# Refining a minibinder against an EthD domain-containing protein

The binder covers a patch of its target, an EthD domain-containing protein from Pleosporales, where helices meet β-strands. Tryptophan, methionine and leucine side chains give this patch a hydrophobic center, bordered by polar groups and a helical stretch carrying proline, lysine and glutamate. The 89-residue minibinder engages it mainly through helices 3 and 4.

Target sequence: MAGGQVIVAYPRKEGYKFNKEYYLSTHMPLAAKHWKKHGMKSYTVTELSADGPYTYSVVIEFESAEGWGAAATDPNTKDVMEDVPNFSSEQPILISGGVISRETV

Starting binder sequence: GLDFSPLESAMAPLSPARRERLERAIEEAYDRLMRAYDRAVAEGRPDEADVDLSGLSPDDSFYFFMYLAQIKDPRVDAAQEALARKARQ

Predicted complex (target, then binder):
């Protein structure tokens, strides 16, 4: 299986607050703590272009789409969601899917 | 019904049809969770509340937990903790 991919992005609203140091040092390790057992392999955090509708995003790679399913339905995921106000004034959006190709050029 | 204003920003990019399906999924999951919790409390076993949420799609589950995180209700907090405690067993 080529894997599962999850994209989480935080909306750009006038006056938004986003603490990227906390996100990188605390929030993402918290997510990894809960989701490693479900096949979370890696994550990539991006500070997005100021001209766009989103501020920060993370792309999370899972060993399988089924792993994301297990992570998303794990009741301990409540801890990840409850942590959001500690770094973001905005709740994120979610995009997910199965990886159909991974290439290096 | 439930008040979905806490999810307004997160749901803004969703189509009307997708938003409607998500809201119904959250309402059903919320009802199931709270009824299971209330039953466990009535039976004297609040720590043993359990509910099957596997019928939720992964994306709907993500939004459901995001929704619950916005609710300021000690019963909701307790229900979530009971469910999380069970999952750690």
């Amino acid at each position: 299986m080529a894997g599962g991919q999850v994209i989480v992005a935080y909306p750009r609203k006038e006056g938004y607050k986003f603490n990227k140091e906390y996100y990188l040092s605390t929030h993402m390790p918290l997510a990894a703590k809960h989701w490693k057992k479900h096949g979370m392999k890696s994550y990539t955090v991006t500070e997005l272009s100021a001209d766009g509708p989103y501020t920060y995003s993370v792309v999370i790679e899972f060993e399988s789409a089924e792993g994301w399913g297990a992570a998303a339905t794990d009741p301990n995921t409540k801890d990840v969601m409850e942590d959001v106000p500690n770094f973001s004034s905005e709740q994120p959006i979610l995009i997910s899917g199965g990886v159909i190709s991974r290439e290096t050029v | 019904g439930l008040d979905f204003s806490p999810l307004e920003s997160a749901m803004a990019p969703l189509s009307p049809a997708r938003r409607e399906r998500l809201e119904r999924a959250i309402e059903e999951a919320y009802d199931r969770l709270m009824r299971a919790y209330d039953r466990a409390v009535a039976e004297g076993r609040p720590d043993e509340a359990d509910v099957d949420l596997s019928g939720l799609s992964p994306d709907d589950s993500f939004y459901f937990f995001m929704y619950l995180a916005q609710i300021k209700d000690p019963r909701v907090d307790a229900a979530q903790e009971a469910l999380a405690r069970k999952a750690r067993q």

All structures and binding effects described here are computed, not measured. Each step makes one or more replacements in the parent, the best design so far, and is judged against it. Replacements are always in the binder.

## Step 1: E8D and F65S

E8, in helix 1, has no lasting contact with the target. F65, in helix 3, lies against target T73, D74, P75, T77 and K78. Together, the E8D and F65S substitutions enhance predicted affinity for the target, and this design becomes the parent.

D8 also stays out of the interface, while S65 only grazes target A72, T77 and M81. Since the design improves despite giving up contact, the aromatic ring may fit this site poorly, although the two replacements are not tested separately.

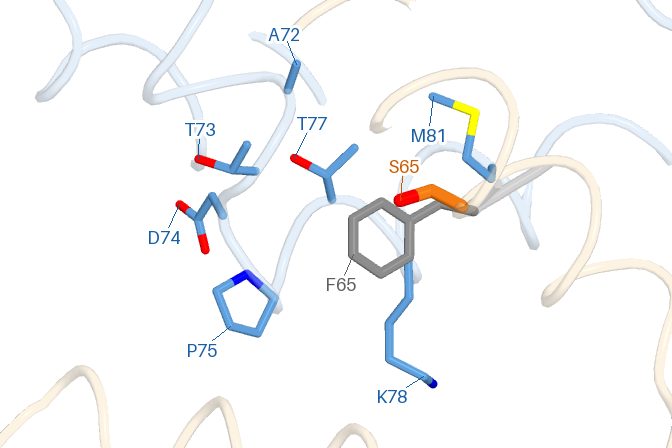
F65S beside target T73, P75, T77 and K78, with the old side chain in gray, the new one in orange and target residues in blue. These views use one predicted model apiece and draw its polar contacts as dashes; the text goes by what most predictions agree on, which may be fewer bonds.

## Step 2: P58L, D59W and A69H

All three positions are in helix 3. P58 rests on target W68 and G69, and A69 on target M81 and E82. D59 hydrogen-bonds to target W68 and S96 and touches L94. In comparison to the parent, the binder carrying these replacements shows a large loss of predicted affinity.

The variant cannot be placed reliably on the target. Each new side chain is larger, so crowding is plausible, as is the loss of the aspartate's hydrogen bonds. The parent stays.

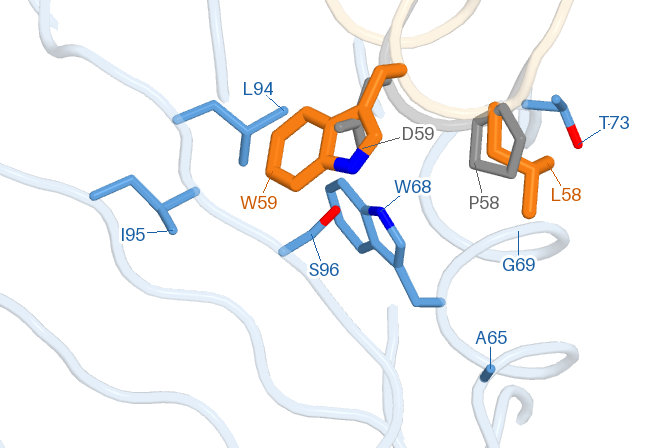
D59W and P58L, overlaid on the parent's pose, near target W68, G69, L94 and S96.

## Step 3: D59R

Here only D59 changes, the binder's hydrogen-bond partner for target W68 and S96. Following D59R, this binder is predicted to bind the target far more weakly, and the replacement is dropped.

No dependable complex emerges. Aspartate is short and can accept hydrogen bonds from an indole NH or a serine hydroxyl. Arginine, a long, positively charged donor, probably cannot take over that role.

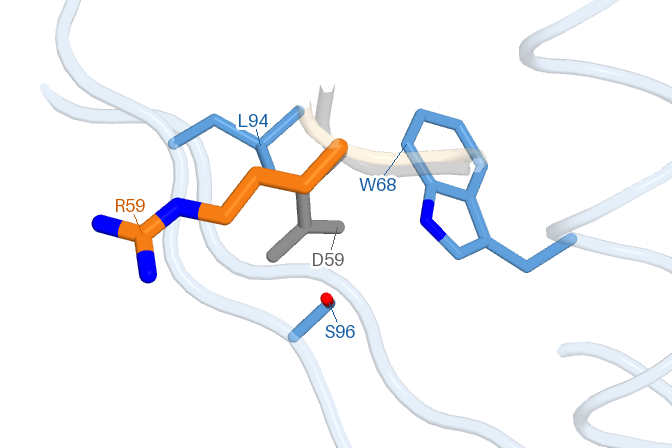
D59R with target W68, L94 and S96.

## Step 4: D59W and Q70L

D59 bonds to target W68 and S96, while Q70, farther along helix 3, only brushes target Q91. Our model suggests that D59W with Q70L greatly hinders recognition of the target. Neither is kept.

W59 contacts target L94 and hydrogen-bonds to its backbone, and L70 leans on target Q91. Binder Y63 also bonds to the L94 backbone, and binder F62 reaches target W35 and A72. These additions apparently fail to make up for the lost bonds to W68 and S96, though Q70L may share the blame.

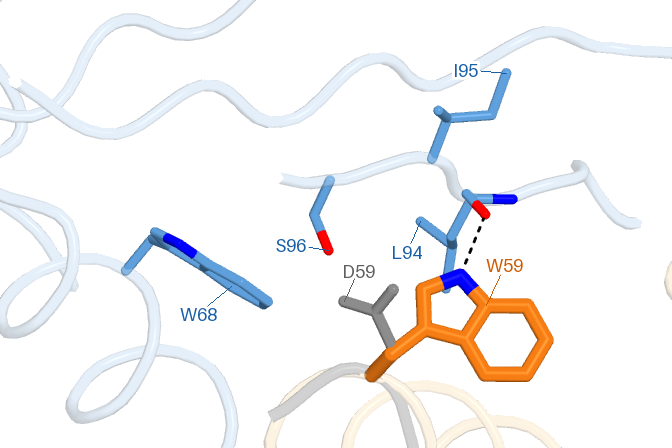
D59W with target W68, L94, I95 and S96.

## Step 5: L83M

L83, in helix 4, sits against target P75. If L83M is tested, it is expected to come out about level with the parent.

M83 makes no persistent target contact, while binder Q70 settles against target Q91. The shifts may offset each other, or the leucine's contact may simply be worth little. The parent keeps L83.

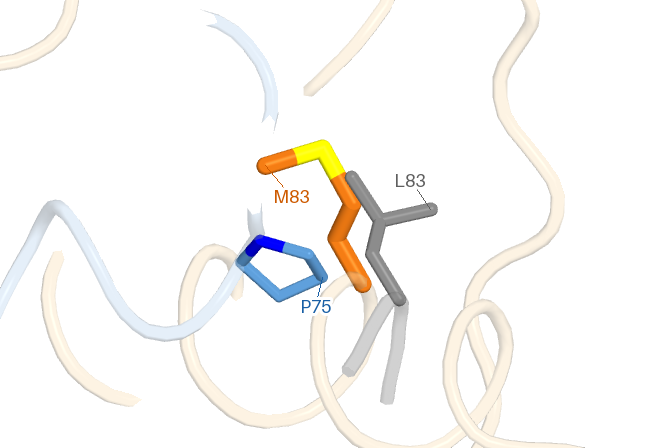
L83M with target P75.

## Step 6: S65Y and A69K

S65 lightly touches target A72, T77 and M81, and A69, one helical turn away, meets target M81 and E82. In the prediction, the combined S65Y and A69K change seems to hurt badly, and it is discarded.

The binding arrangement becomes too uncertain to read. Tyrosine returns an aromatic ring to position 65, and lysine may be too long for position 69, despite the opposite charge on nearby E82. Either could be responsible.

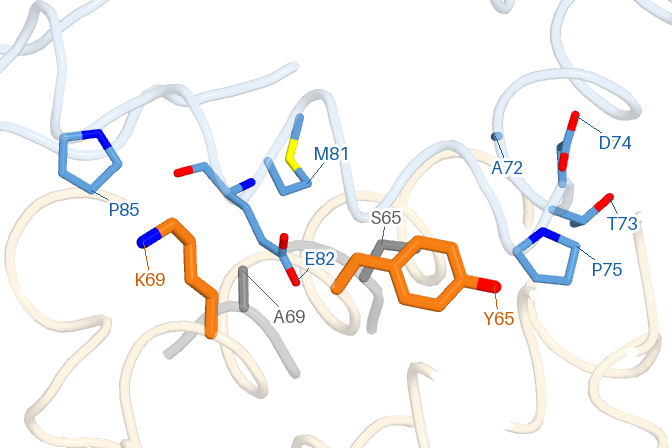
S65Y and A69K with target A72, T73, P75, M81 and E82.

## Step 7: D59I

Besides its hydrogen bonds to target W68 and S96, D59 has a packing contact with target L94. The D59I substitution reduces predicted affinity for the target, so aspartate remains.

I59 rests against W68 and L94, and binder F62 gains contact with target W35, A72 and T77. Isoleucine suits its hydrophobic neighbors, which may explain why it costs less than arginine. Its side chain cannot hydrogen-bond, however, and packing alone appears insufficient here.

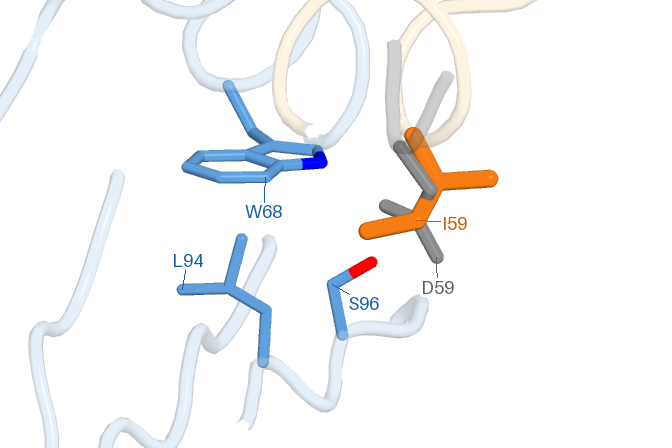
D59I with target W68, L94 and S96.

## Step 8: A10G, Q80K and A87G

A10, in helix 1, skims target P92 and I93. In helix 4, Q80 lies along target K78 and A87 meets target P75. In comparison to the parent, the binder carrying all three replacements shows a loss of computed affinity and is set aside.

K80 forms a salt bridge with target E82, and binder D77 no longer sits close to that like charge. Both glycines make only faint contact. The electrostatic changes look favorable, so the cost may come from glycines destabilizing their helices, or from placing a positive charge near target K78.

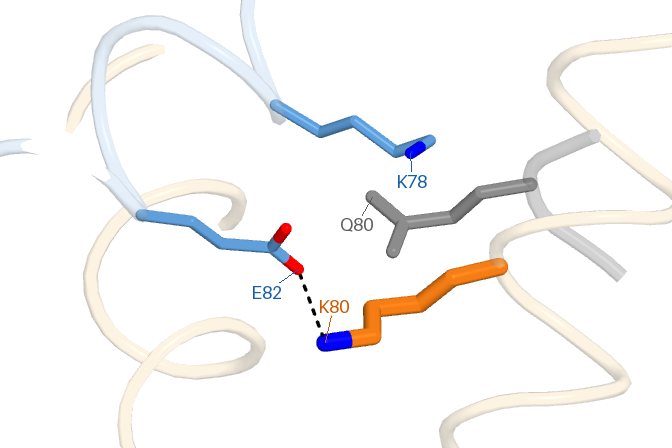
Q80K with target K78 and E82.

## Step 9: F62H and A69S

F62, in helix 3, occupies the hydrophobic center formed by target W68, M81 and L94. A69 touches target M81 and E82. Following F62H and A69S, this binder is expected to bind much more weakly, and the parent is retained.

The model finds no trustworthy placement. Both replacements bring polar groups to largely nonpolar contacts, where shedding water is costly. The central position of H62 makes it the likelier cause, but its effect is not isolated.

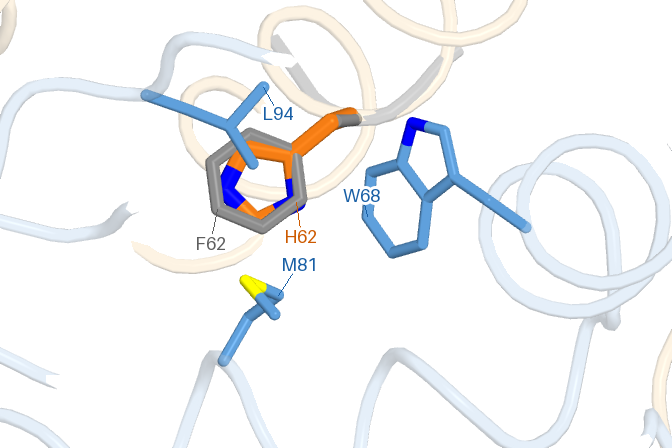
F62H with target W68, M81 and L94.

## Step 10: S9W, S65Y and A84R

S9, in helix 1, makes glancing contact with target P11, K13, E90, Q91 and I93. S65 grazes target A72, T77 and M81, and A84, in helix 4, rests on target P75. Our model suggests that these replacements severely hinder recognition of the target. None is carried forward.

There is no reliable structure to inspect. Three small residues become large at once, which may keep the surfaces from meeting. S65Y has now appeared in two heavy losses, but never alone.

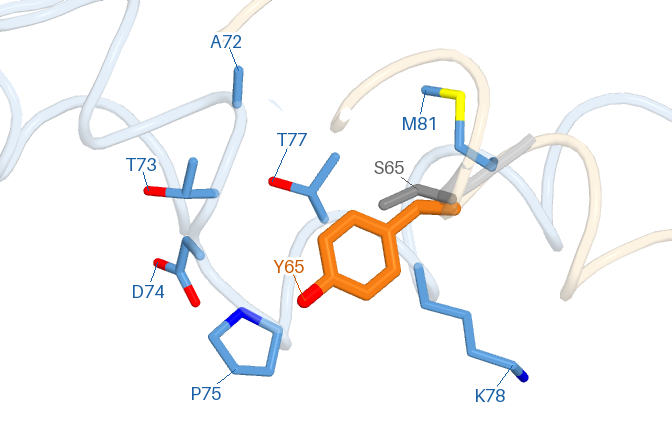
S65Y with target A72, T73, T77, K78 and M81.

## Step 11: M66Q, Q80F and L83A

M66, in helix 3, touches the target loop residues Q91 and P92. Q80 contacts target K78, and L83 contacts target P75. If M66Q, Q80F and L83A are tested together, they are predicted to come out ahead of the parent. All three are carried forward.

Q66 lies against target M81 and hydrogen-bonds to Q91 and the backbone of P92. F80 spans P75 and K78, while A83 still reaches P75. Binder L53, L68 and Q70 also gain contact with target T73, K78 and Q91, respectively. The amide plausibly satisfies the loop's polar groups while the ring covers the hydrocarbon parts of proline and lysine, but the credit belongs to the set.

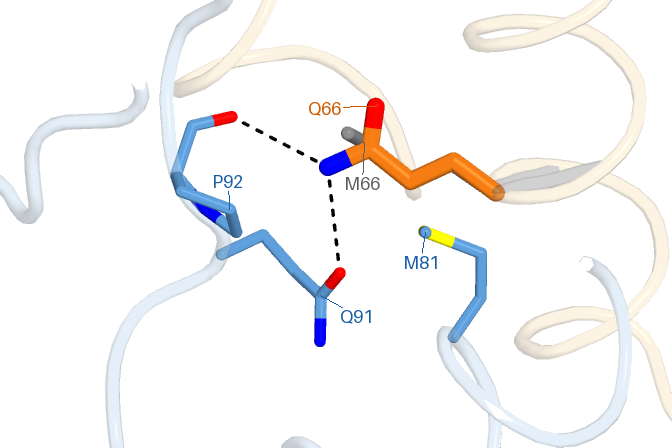
M66Q with target M81, Q91 and P92.

## Step 12: F80R

F80 covers target P75 and K78. The F80R change seems to hurt modelled binding sharply, so phenylalanine stays.

R80 keeps contact with K78 and forms a salt bridge with target E82, but leaves P75. Binder L53 and S61 lose target T73, and binder Y63 loses target L94. As in step 8, a salt bridge from this position accompanies a poorer result, suggesting that nonpolar coverage matters more here than charge pairing.

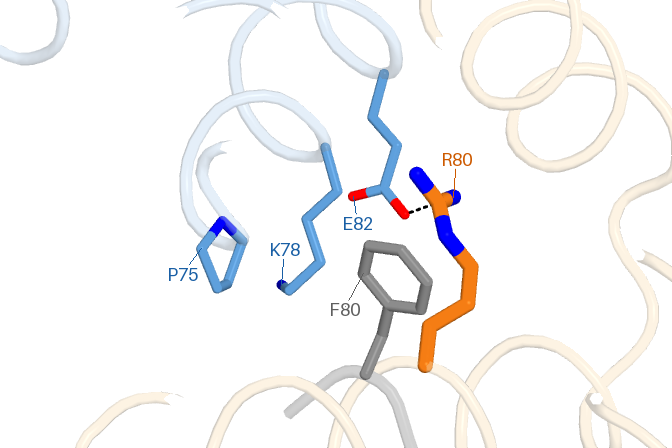
F80R with target P75, K78 and E82.

## Step 13: F62W and D77E

F62 sits among target W68, M81 and L94. D77, in helix 4, forms a salt bridge with target K78 and lies near the like charge of target E82. The F62W and D77E substitutions enhance predicted affinity, giving a new parent.

W62 keeps the phenylalanine's partners and extends to target P92 and I93, while E77 has the same charged neighbors as D77. Elsewhere, binder A84 gains contacts and binder Y63 and A87 lose some. Fuller coverage by the larger ring is the likely explanation, though E77 may contribute.

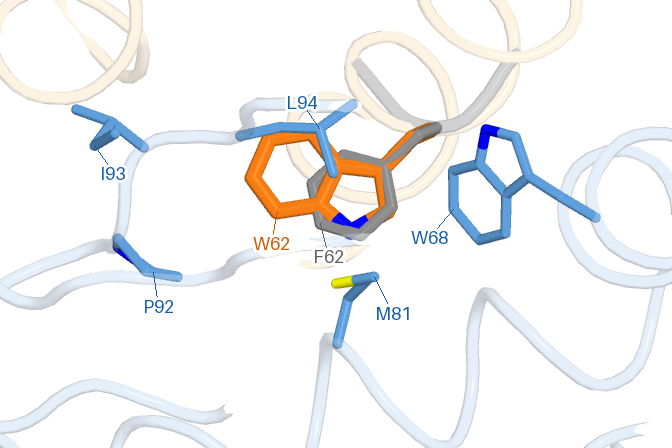
F62W with target W68, M81, P92, I93 and L94.

## Step 14: A10K and Q70R

A10 lies just within reach of target P92 and I93, and Q70 rests against target Q91. In comparison to the parent, the binder carrying A10K and Q70R shows a steep loss of predicted affinity and is not kept.

Its position on the target is unresolved, so contacts cannot explain the result. There may be too little room beside this loop for long, charged side chains.

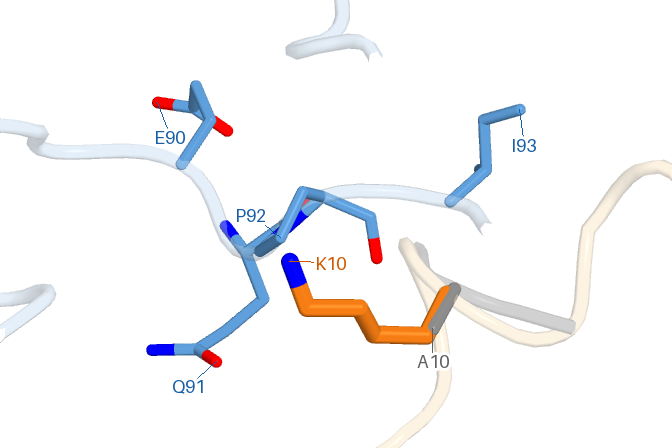
A10K, overlaid on the parent's pose, near target E90, Q91, P92 and I93.

## Step 15: W62M

W62 spreads across target W68, M81, P92, I93 and L94. Following W62M, this binder is predicted to bind far more weakly, and tryptophan is retained.

M62 still meets W68, M81 and L94, but trades P92 and I93 for target W35, A72 and T77. Binder D59 loses its hydrogen bond to W68, and binder S61 and S65 lose contact with target T73 and T77, respectively. Hydrophobicity alone seems inadequate: a broad, rigid ring may seat helix 3 in a way that a flexible chain cannot.

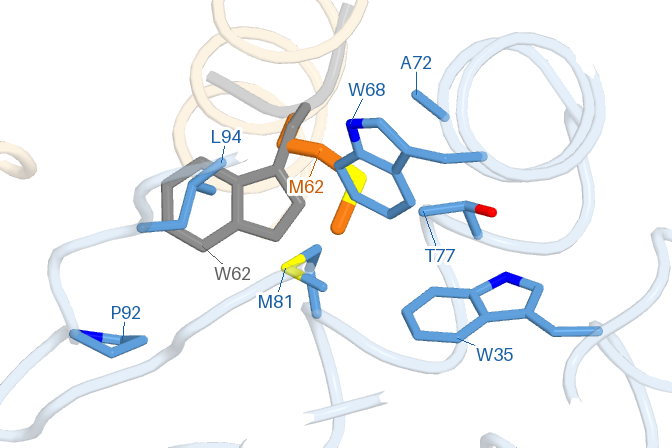
W62M with target W35, W68, M81, P92 and L94.

## Step 16: S65L

In the current parent, S65 sits against target T77 and K78. Our model suggests that S65L enhances recognition of the target, and the replacement is adopted.

L65 has the same partners. Binder S61 exchanges packing against target A72 for a hydrogen bond to its backbone, and binder V76 reaches K78. Meanwhile, D59 loses its bond to target W68, and A84 loses target P75. Leucine probably fills the space better than serine without the bulk of an aromatic ring.

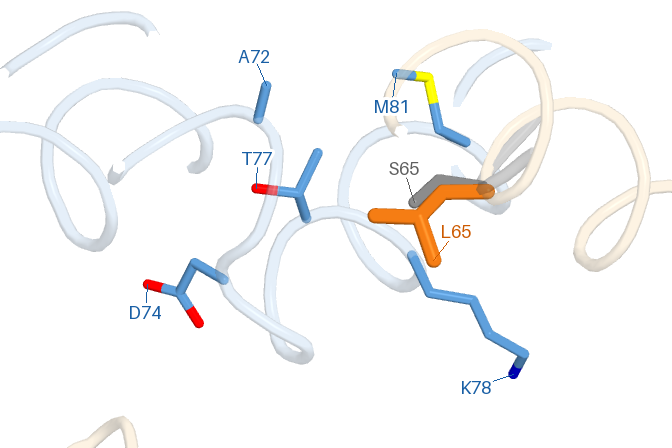
S65L with target A72, D74, T77, K78 and M81.

## The resulting design

The best design is that of step 16, carrying E8D, F62W, F65L, M66Q, D77E, Q80F and L83A relative to the start. It is predicted to bind far better than the starting binder, and its interface is modelled with confidence.

Final binder sequence: GLDFSPLDSAMAPLSPARRERLERAIEEAYDRLMRAYDRAVAEGRPDEADVDLSGLSPDDSWYFLQYLAQIKDPRVEAAFEAAARKARQ

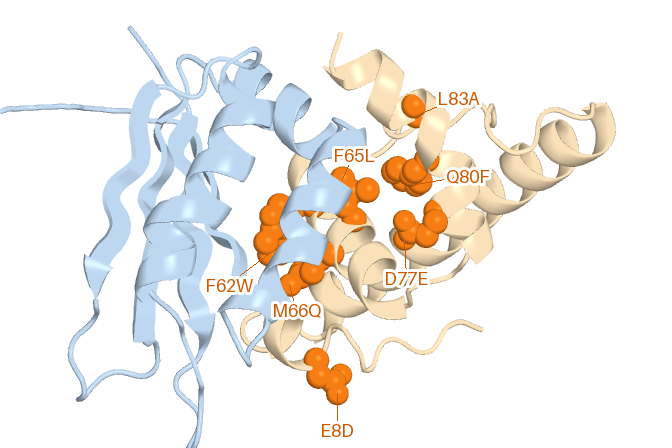
The whole final complex, with the target in pale blue, the binder in pale orange and side chains that differ from the start as orange spheres.

## What this target wants from a binder

The predictions favor an interface centered on binder helix 3. Position 62 does best with a broad aromatic side chain, tryptophan, over target W68, M81 and L94. Position 59 favors aspartate, hydrogen-bonded to target S96, over every alternative tried. Position 65 prefers a medium-sized aliphatic residue, leucine, against target T77 and K78. Glutamine at 66 supplies hydrogen bonds to target Q91 and P92, although its benefit is seen only in combination.

On helix 4, the predictions favor phenylalanine at 80 across target P75 and K78. An acidic residue at 77 pairs with that lysine, and position 83 appears tolerant.

They argue against replacing D59, giving up the large hydrophobic ring at 62, or trading the ring at 80 for a positive charge, even one that forms a salt bridge. With less certainty, because the replacements come in groups, they also disfavor aromatic rings at 65, glycines in the helices, and bulky or positively charged residues at 9, 10, 58, 69, 70 and 84.